A leucine on a loop is the most distinctive residue of this site, with side chains from both chains of the starting antibody Fv gathered around it. The target is the regulator of nucleoside diphosphate kinase from Rubripirellula obstinata, possibly just one domain of it. Every structure and outcome here is computed, with the effect of each change inferred from how a prediction model rates the interface.

Target sequence: MLPDIITMNSTIELIDLDRDESETLTLVYPDEASSAEGKLSILSPLGSELLGRRVGESVTLHLLQRETRKRVQKVAFQPERVGAFNL

Starting Fv: VH: EVQLVESGGGVVQPGGSLRLSCVASGFTSGPHLMNWVRQAPGKGLEWVAFVVKGDILKYYAESVRGRFTISRDDSKNTVFLQMDSLRPEDTAIYYCAKAYYLDEPDSKIYIYDHWGQGTLVTVSS VL: QSALTQPASVSGSPGQSITISCTGTSSDVGNLDYVSWYRQHPGEAPKAIIFDVSKRLSGISNRFSGSKFGNTASLTISGLQAEDEADYYCAALAKDFRGLFGGGTKVTVL

Modelled complex:
Amino acid sequence: MLPDIITMNSTIELIDLDRDESETLTLVYPDEASSAEGKLSILSPLGSELLGRRVGESVTLHLLQRETRKRVQKVAFQPERVGAFNL
Amino acid sequence: EVQLVESGGGVVQPGGSLRLSCVASGFTSGPHLMNWVRQAPGKGLEWVAFVVKGDILKYYAESVRGRFTISRDDSKNTVFLQMDSLRPEDTAIYYCAKAYYLDEPDSKIYIYDHWGQGTLVTVSS
Amino acid sequence: QSALTQPASVSGSPGQSITISCTGTSSDVGNLDYVSWYRQHPGEAPKAIIFDVSKRLSGISNRFSGSKFGNTASLTISGLQAEDEADYYCAALAKDFRGLFGGGTKVTVL
């Protein structure tokens, strides 16, 4: 497991490259999703594109008829980061 | 132009196996949610299975659980349905369908926005 | 048996309005969320017409409208025309995110 790779339950800081705005999201399974809590479902186009990406990589999303670009700035709160080496 | 093309249908005896394929083209970043939906002759639509991009999250209808396996090869934009232990009631046209999901405060969307033309599977002696 | 119940058939004369119901009756359906509607002409694949209960896809006539009350969604076709003769399906997600389809409604234009 690599500390800068997005896995399920990772908390990710993203920058929207078109708006120059940042946001923080946690990648979750569908039953845990909550936009109010920043919990993004793996079922979403953004969620499925983020899984397995590294810090510094960019994703391009084609939502309906719109294109959106985001870059992964930081990955935090991975379960593997906190205690994976002690298991 | 977005297209989904199914293949691999045919006639097979009960207890046999078939593998269906669905090739997706025209998507800029590849389809995120891929489904198999079947329709028995003269009957309605029945959802069978879906898989998320990355081949990691898979859900199945109870009628096929343990007998069918959905998978995908994202490098080829291809989705598969491995069908084992086939029964006469599995006889149907099998459609490949792309879904779009969004859950926000004012929107709950799950729509099958692109469909193939289907491939016929017949399970008969 | 479908987890979403639709009438088997509905008929109307040209120019009339008809309504097709879609009722979630099992605990597995939950609040009947993620509702969408599909039209299927004979020999063709289904095509989406309504999503998110009431939102029409681009190119779909405003004669098609959708609504939901409790665990029942409805599709209304006003100004019925010959080309509206088709099978119509509702769809939703189960609480565990498995896909659900209604049993379908055959619409006949008299």

Numbering runs sequentially along each chain. Binder residues are marked HC (heavy chain) or LC (light chain), and unmarked residues are the target's. The leucine is Leu43, initially covered by HC Leu33, HC Phe50, HC Tyr101 and LC Phe97. Nearby, HC Leu57 rests on Tyr29 and Pro30, HC Tyr100 touches Pro45 and Leu64, and HC Lys53 forms a salt bridge with Glu49. Each mutant is made from, and compared with, the best design so far, which I call the baseline.

HC V52R + LC F97K gives a large predicted loss. HC Val52 grazes Ile42, Leu43 and Ser48, while LC Phe97 lies against Pro30, Asp31 and Leu43. The model cannot place the mutant with confidence. Both substitutions bring positive charge to largely nonpolar surface, where the cost of shedding water probably goes unrepaid.

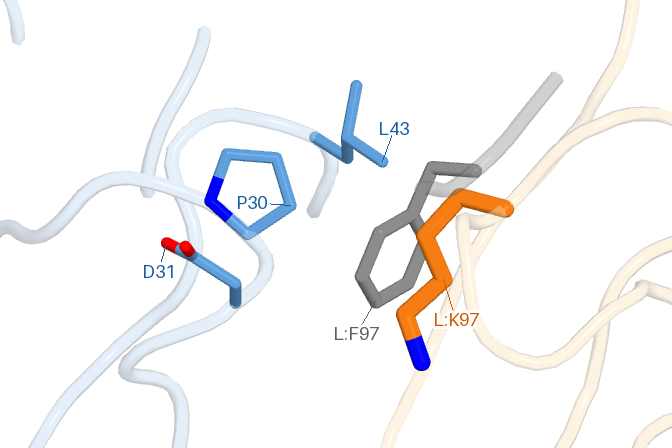
LC F97K beside target Pro30, Asp31 and Leu43, with the old side chain gray, the new one orange and the target's residues blue. Only one of the repeated predictions is pictured each time, with dashes for its possible hydrogen bonds; a bond that most other predictions lack is treated as absent in the text.

With HC L33F + LC F97I, predicted affinity is far lower. Both original residues touch Leu43, and no reliable binding mode emerges once they are replaced. The pair stays hydrophobic, so shape may be the issue: one side chain grows, and the other trades a flat ring for a short branch.

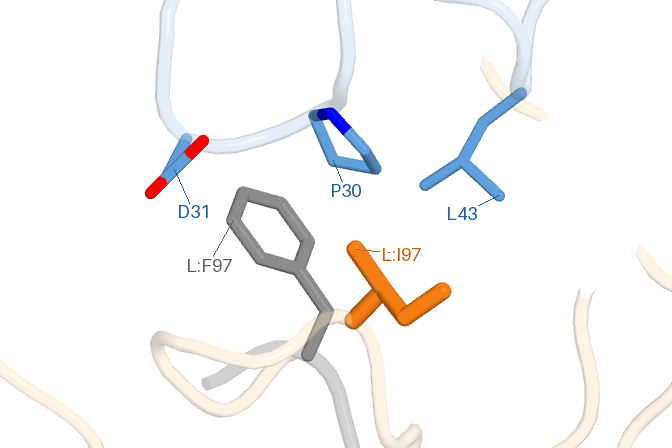
LC F97I, overlaid on the baseline pose, with target Pro30, Asp31 and Leu43.

HC S29V + HC Y101N is expected to hurt badly. HC Ser29 only brushes Glu49, Thr60 and His62, but HC Tyr101 in CDR-H3 spreads across Ser41, Leu43 and Ser44. The mutant's placement is uncertain. I suspect the lost ring, since asparagine covers much less surface, though the pair does not isolate it.

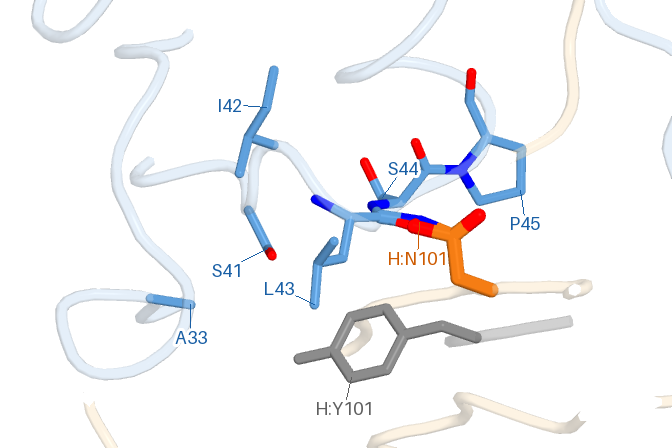
HC Y101N near target Ser41, Ile42, Leu43, Ser44 and Pro45.

HC L33F + HC Y59W is inferior by the score. Larger rings replace a leucine on Leu43 and a tyrosine at the fringe of Pro30, and again there is no dependable pose. Crowding is possible. The loss is smaller than when HC L33F came with LC F97I, which hints that the light-chain ring matters.

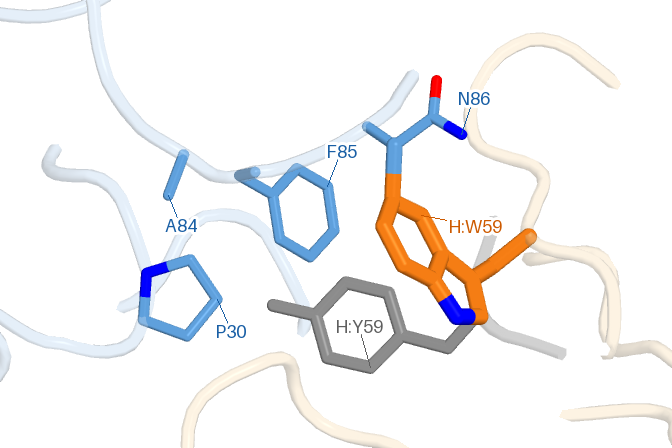
HC Y59W with target Pro30, Ala84, Phe85 and Asn86.

Predicted affinity is lower for HC Y101L + HC D103K. This takes the tyrosine ring off Ser41, Leu43 and Ser44 and reverses the charge of a residue that just reaches Ser35. The model settles on no clear complex, so either change could be responsible.

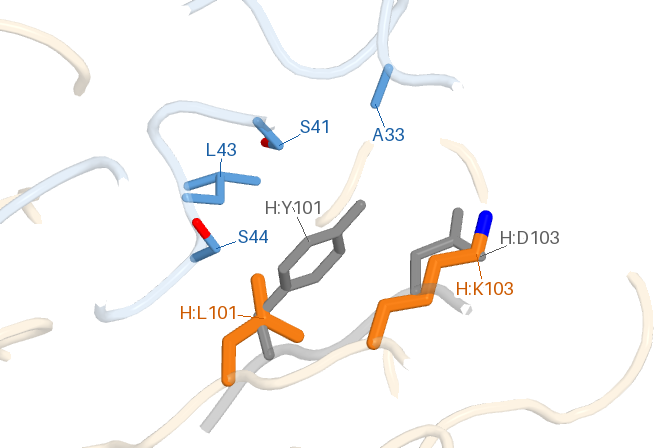
HC Y101L + HC D103K with target Ala33, Ser41, Leu43 and Ser44.

A large predicted loss follows HC L33T + LC F97P. Both side chains on Leu43 shrink, and the docking becomes unreliable. Threonine and proline probably leave that leucine poorly covered, and proline may also bend CDR-L3. The starting design is still the baseline.

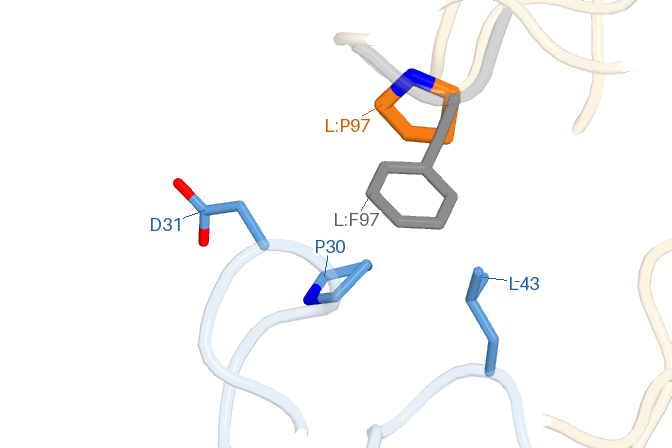
LC F97P, overlaid on the baseline pose, with target Pro30, Asp31 and Leu43.

HC G54F + HC L102E brings a predicted gain. HC Gly54 in CDR-H2 has no lasting contact, whereas the new phenylalanine packs against Leu51. HC position 102 stays off the target as either leucine or glutamate. Elsewhere, HC Ile56 moves from Ile42 to Met8, LC Phe51 picks up Leu64, and LC Phe97 loses Asp31. Burying more hydrophobic surface at Leu51 is the likeliest explanation, although an indirect contribution from the glutamate is possible. Both substitutions go into the baseline.

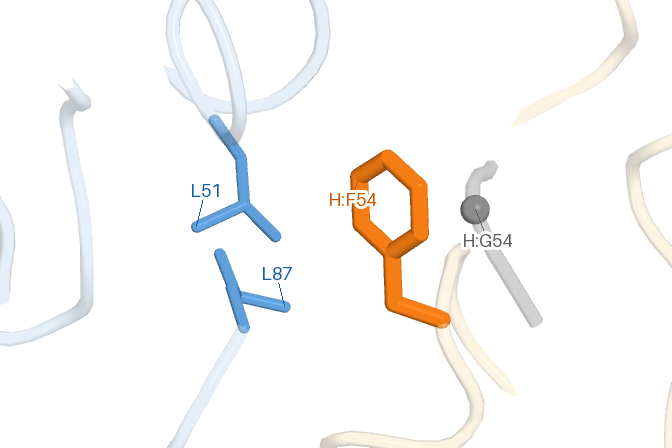
HC G54F with target Leu51 and Leu87.

HC L33W + HC Y100L is expected to hurt. The tryptophan still touches Leu43, and the new leucine keeps the tyrosine's partners, Pro45 and Leu64. Since the partners are unchanged, the contacts do not explain the loss.

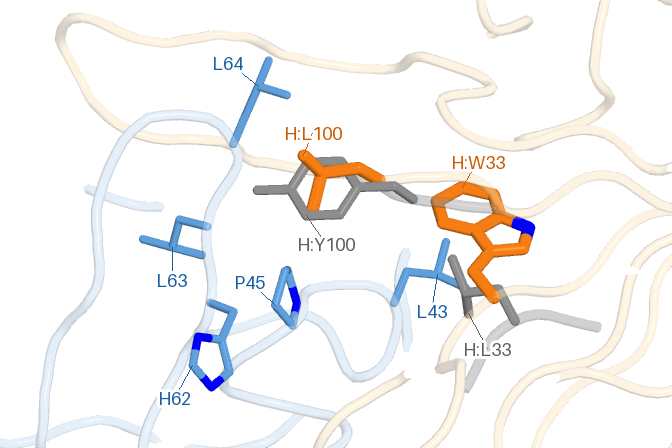
HC L33W + HC Y100L with target Leu43, Pro45, His62, Leu63 and Leu64.

For HC I56T + HC L57M, predicted affinity is lower. HC Ile56 spans Met8 and Leu51, but the smaller, more polar threonine keeps only Leu51. Methionine reaches Tyr29 and Ile42 as well as Pro30, which the leucine already touches in this baseline. That extra reach may not make up for uncovering Met8.

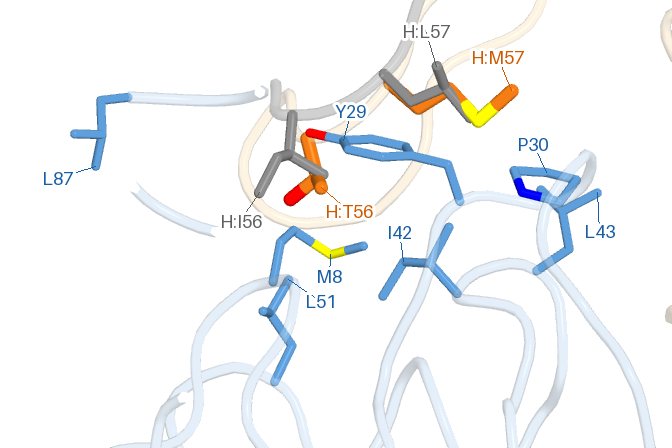
HC I56T + HC L57M with target Met8, Tyr29, Pro30, Ile42, Leu43 and Leu51.

HC L57F + HC Y101F comes out inferior by the score. HC Phe57 adds Tyr29 and Leu43 to the Pro30 contact. HC Phe101 stays on Leu43 and Ser44 but lets go of Ser41. The tyrosine hydroxyl may be useful beside that polar residue, or a ring at HC 57 may fit less comfortably than leucine. Touching more residues does not guarantee a better fit.

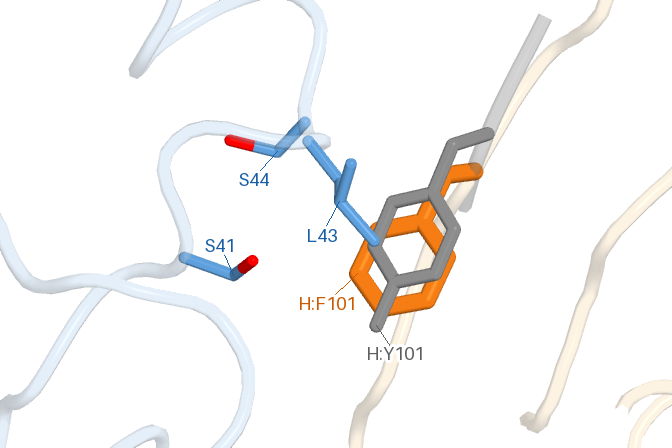
HC Y101F with target Ser41, Leu43 and Ser44.

The result for HC L57I + HC Y100N is a predicted loss. The Fv docks differently, with HC position 57 leaving Pro30 for Leu46, Leu61 and Leu63. HC Asn100 only skims Leu64, where tyrosine packed on both Pro45 and Leu64. A short polar side chain may be too little to hold CDR-H3 against this hydrophobic stretch.

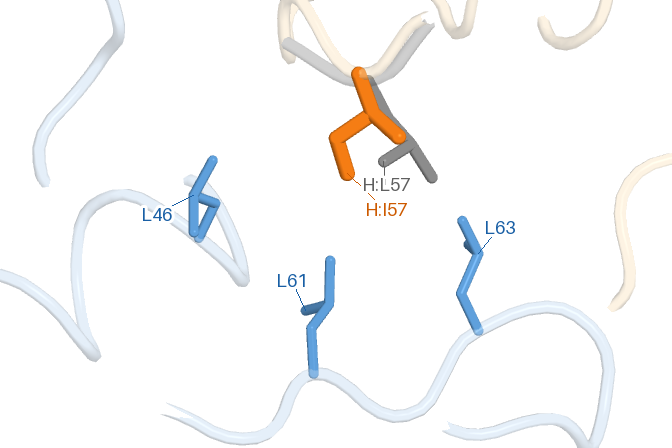
HC L57I with target Leu46, Leu61 and Leu63, the baseline binder overlaid on the mutant's pose.

Predicted affinity is much lower with HC L57V + HC Y101R, and no trustworthy pose remains. Valine shortens the side chain on Pro30. Arginine puts a flexible, charged group where a ring lay on Ser41, Leu43 and Ser44, none of which offers an opposite charge.

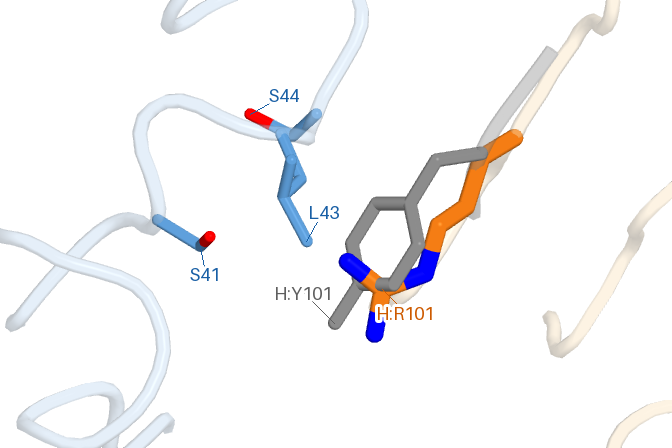
HC Y101R with target Ser41, Leu43 and Ser44.

HC H32A + LC F97W is superior by the score. In the baseline, HC His32 packs on Ser48 and hydrogen bonds to the Ile42 backbone, while alanine retains only a light touch on Ser48. LC Trp97 keeps the phenylalanine's packing on Pro30 and Leu43 and adds a hydrogen bond to Asp31. HC Ile56 also regains Ile42.

Unlike the lysine, isoleucine and proline tried at LC 97, tryptophan preserves a flat aromatic face, and its ring NH can donate a hydrogen bond. That plausibly explains the gain, but the room freed by alanine may count too. The pair becomes the new baseline.

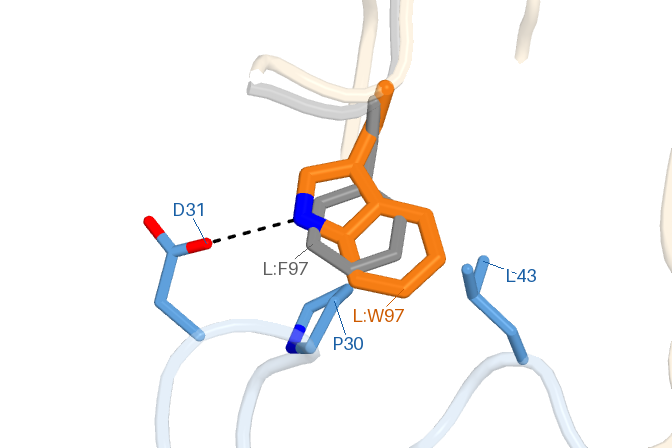
LC F97W with target Pro30, Asp31 and Leu43.

HC F50Y + HC Y101R is expected to hurt severely. Both original rings pack on Leu43, with HC Tyr101 also on Ser44, and the mutant has no convincing placement. Arginine at HC 101 has now accompanied a large loss with two different partners, making it the main suspect. A hydroxyl added next to Leu43 could also be costly.

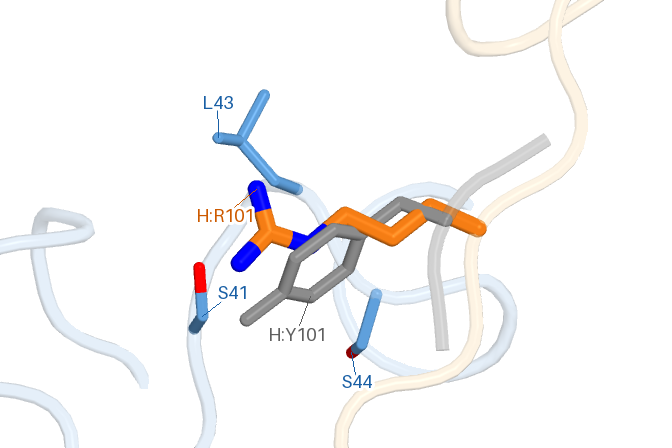
HC Y101R with target Ser41, Leu43 and Ser44.

With HC Y100K + HC P105L, predicted affinity is higher. HC Tyr100 packs on Pro45, Leu63 and Leu64 and hydrogen bonds to the Leu64 backbone. Lysine gives up Pro45 and that bond, lying instead along His62, Leu63 and Leu64. HC Leu105 reaches Leu40, where the proline had no stable contact.

The whole pose shifts. HC Ser29 switches its hydrogen bond from Glu49 to Arg53, HC Ala32 settles on Ser48, and HC Lys53 bonds to the Glu49 backbone, while HC Leu33 and HC Tyr101 come off Leu43. Lysine's long carbon chain can pack while its charge stays in water, perhaps more easily than the shorter leucine or asparagine tried here. Replacing proline may equally let CDR-H3 reshape. Neither can take sole credit, and both are carried forward.

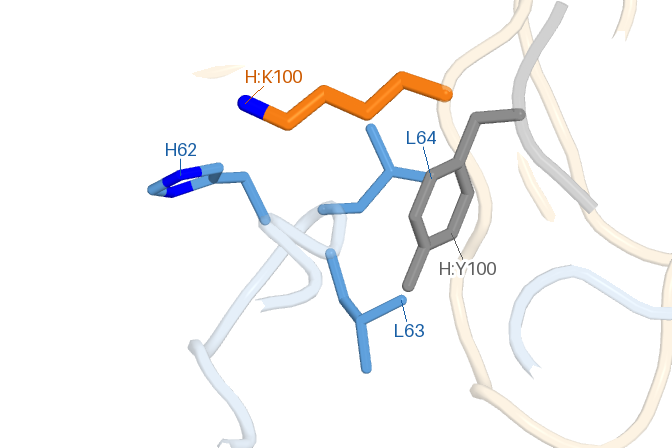
HC Y100K with target His62, Leu63 and Leu64, the baseline binder overlaid on the mutant's pose.

HC P31F + HC D55N leaves predicted affinity about the same. Neither original residue holds the target. The phenylalanine just grazes Glu49, and the asparagine remains out of contact. The HC Gly30 backbone gains a hydrogen bond to Glu49 as HC Ser29 loses its bond to Arg53, which looks like an even trade. The baseline stays as it is.

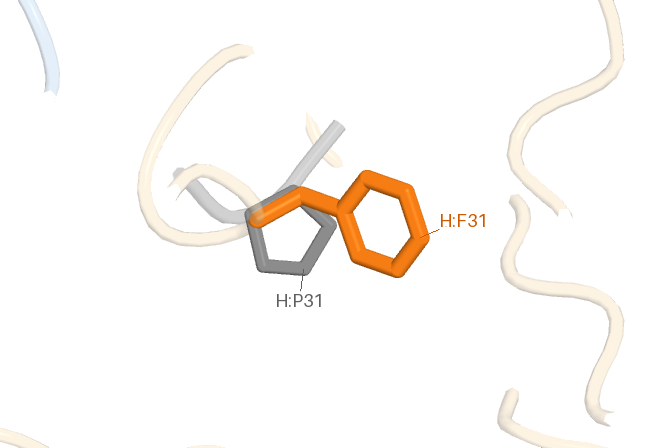
HC P31F, with no target residue close enough to be drawn.

HC I111V + HC Y112F produces a large predicted loss. HC Ile111 packs on Leu64, HC Tyr112 has no persistent target contact, and the mutant cannot be docked with confidence. Removing just a methyl and a hydroxyl seems too little for so large an effect. The Leu64 fit may be tight, or these residues may support the shape of CDR-H3, but the contacts cannot settle it.

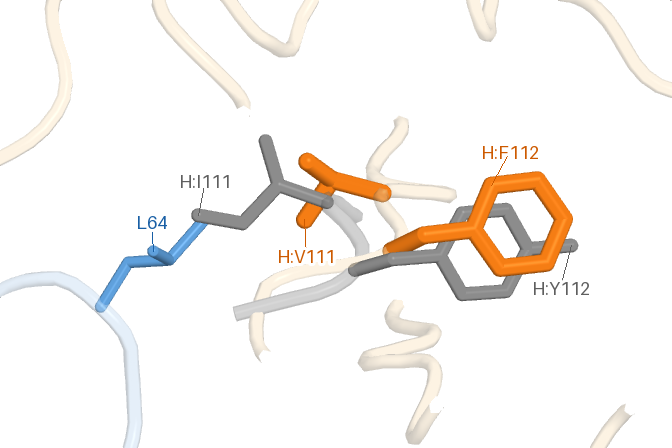
HC I111V + HC Y112F, overlaid on the baseline pose, with target Leu64.

The best design overall is the baseline carrying HC H32A + G54F + Y100K + L102E + P105L and LC F97W. It is far superior to the start by the score, and its interface is predicted with confidence.

Final Fv: VH: EVQLVESGGGVVQPGGSLRLSCVASGFTSGPALMNWVRQAPGKGLEWVAFVVKFDILKYYAESVRGRFTISRDDSKNTVFLQMDSLRPEDTAIYYCAKAKYEDELDSKIYIYDHWGQGTLVTVSS VL: QSALTQPASVSGSPGQSITISCTGTSSDVGNLDYVSWYRQHPGEAPKAIIFDVSKRLSGISNRFSGSKFGNTASLTISGLQAEDEADYYCAALAKDWRGLFGGGTKVTVL

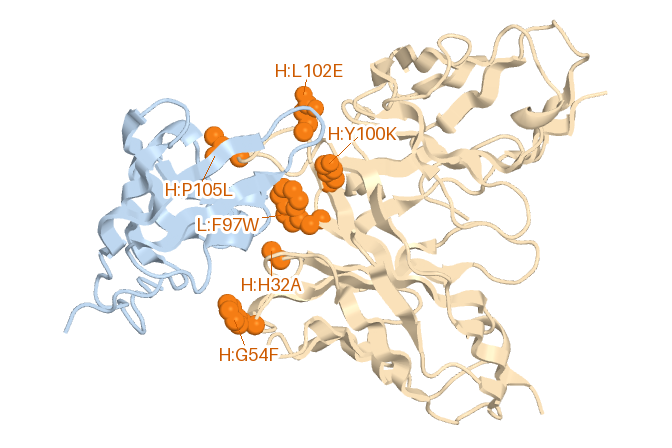
The whole final complex, with the target pale blue, the binder pale orange and the side chains that differ from the start as orange spheres.

The predictions favor a binder that covers the target's hydrophobic patches with closely fitting side chains, bearing in mind that every substitution was tested in a pair. Around Pro30 and Leu43, they favor aromatic rings at HC 50 and LC 97, with tryptophan at the latter, and leucine at HC 57. Leu51 suits phenylalanine at HC 54 and isoleucine at HC 56, which also covers Met8. Small alanine is enough at HC 32, against Ser48.

Along His62 to Leu64, the favored arrangement has a long side chain at HC 100, supported by HC Ile111 and LC Phe51 on Leu64. HC Tyr101 ends up packing on Pro45 and making a backbone hydrogen bond with Leu64, and HC Leu105 covers Leu40. Polar contacts complete the modelled interface: HC Asp103 forms a salt bridge with Arg66, HC Glu104 pairs with Arg66 and Lys70, and HC Lys53 bonds to the backbone of Ser48, Glu49 and Leu51, despite the like charge of nearby Arg53.

The predictions disfavor putting positive charge beside Leu43, removing the ring at LC 97, and trimming the side chains on Met8 or Leu64. Every mutant replacing HC Leu33, HC Leu57 or HC Tyr101 has lower predicted affinity, so those are best left alone, even when a substitution looks conservative.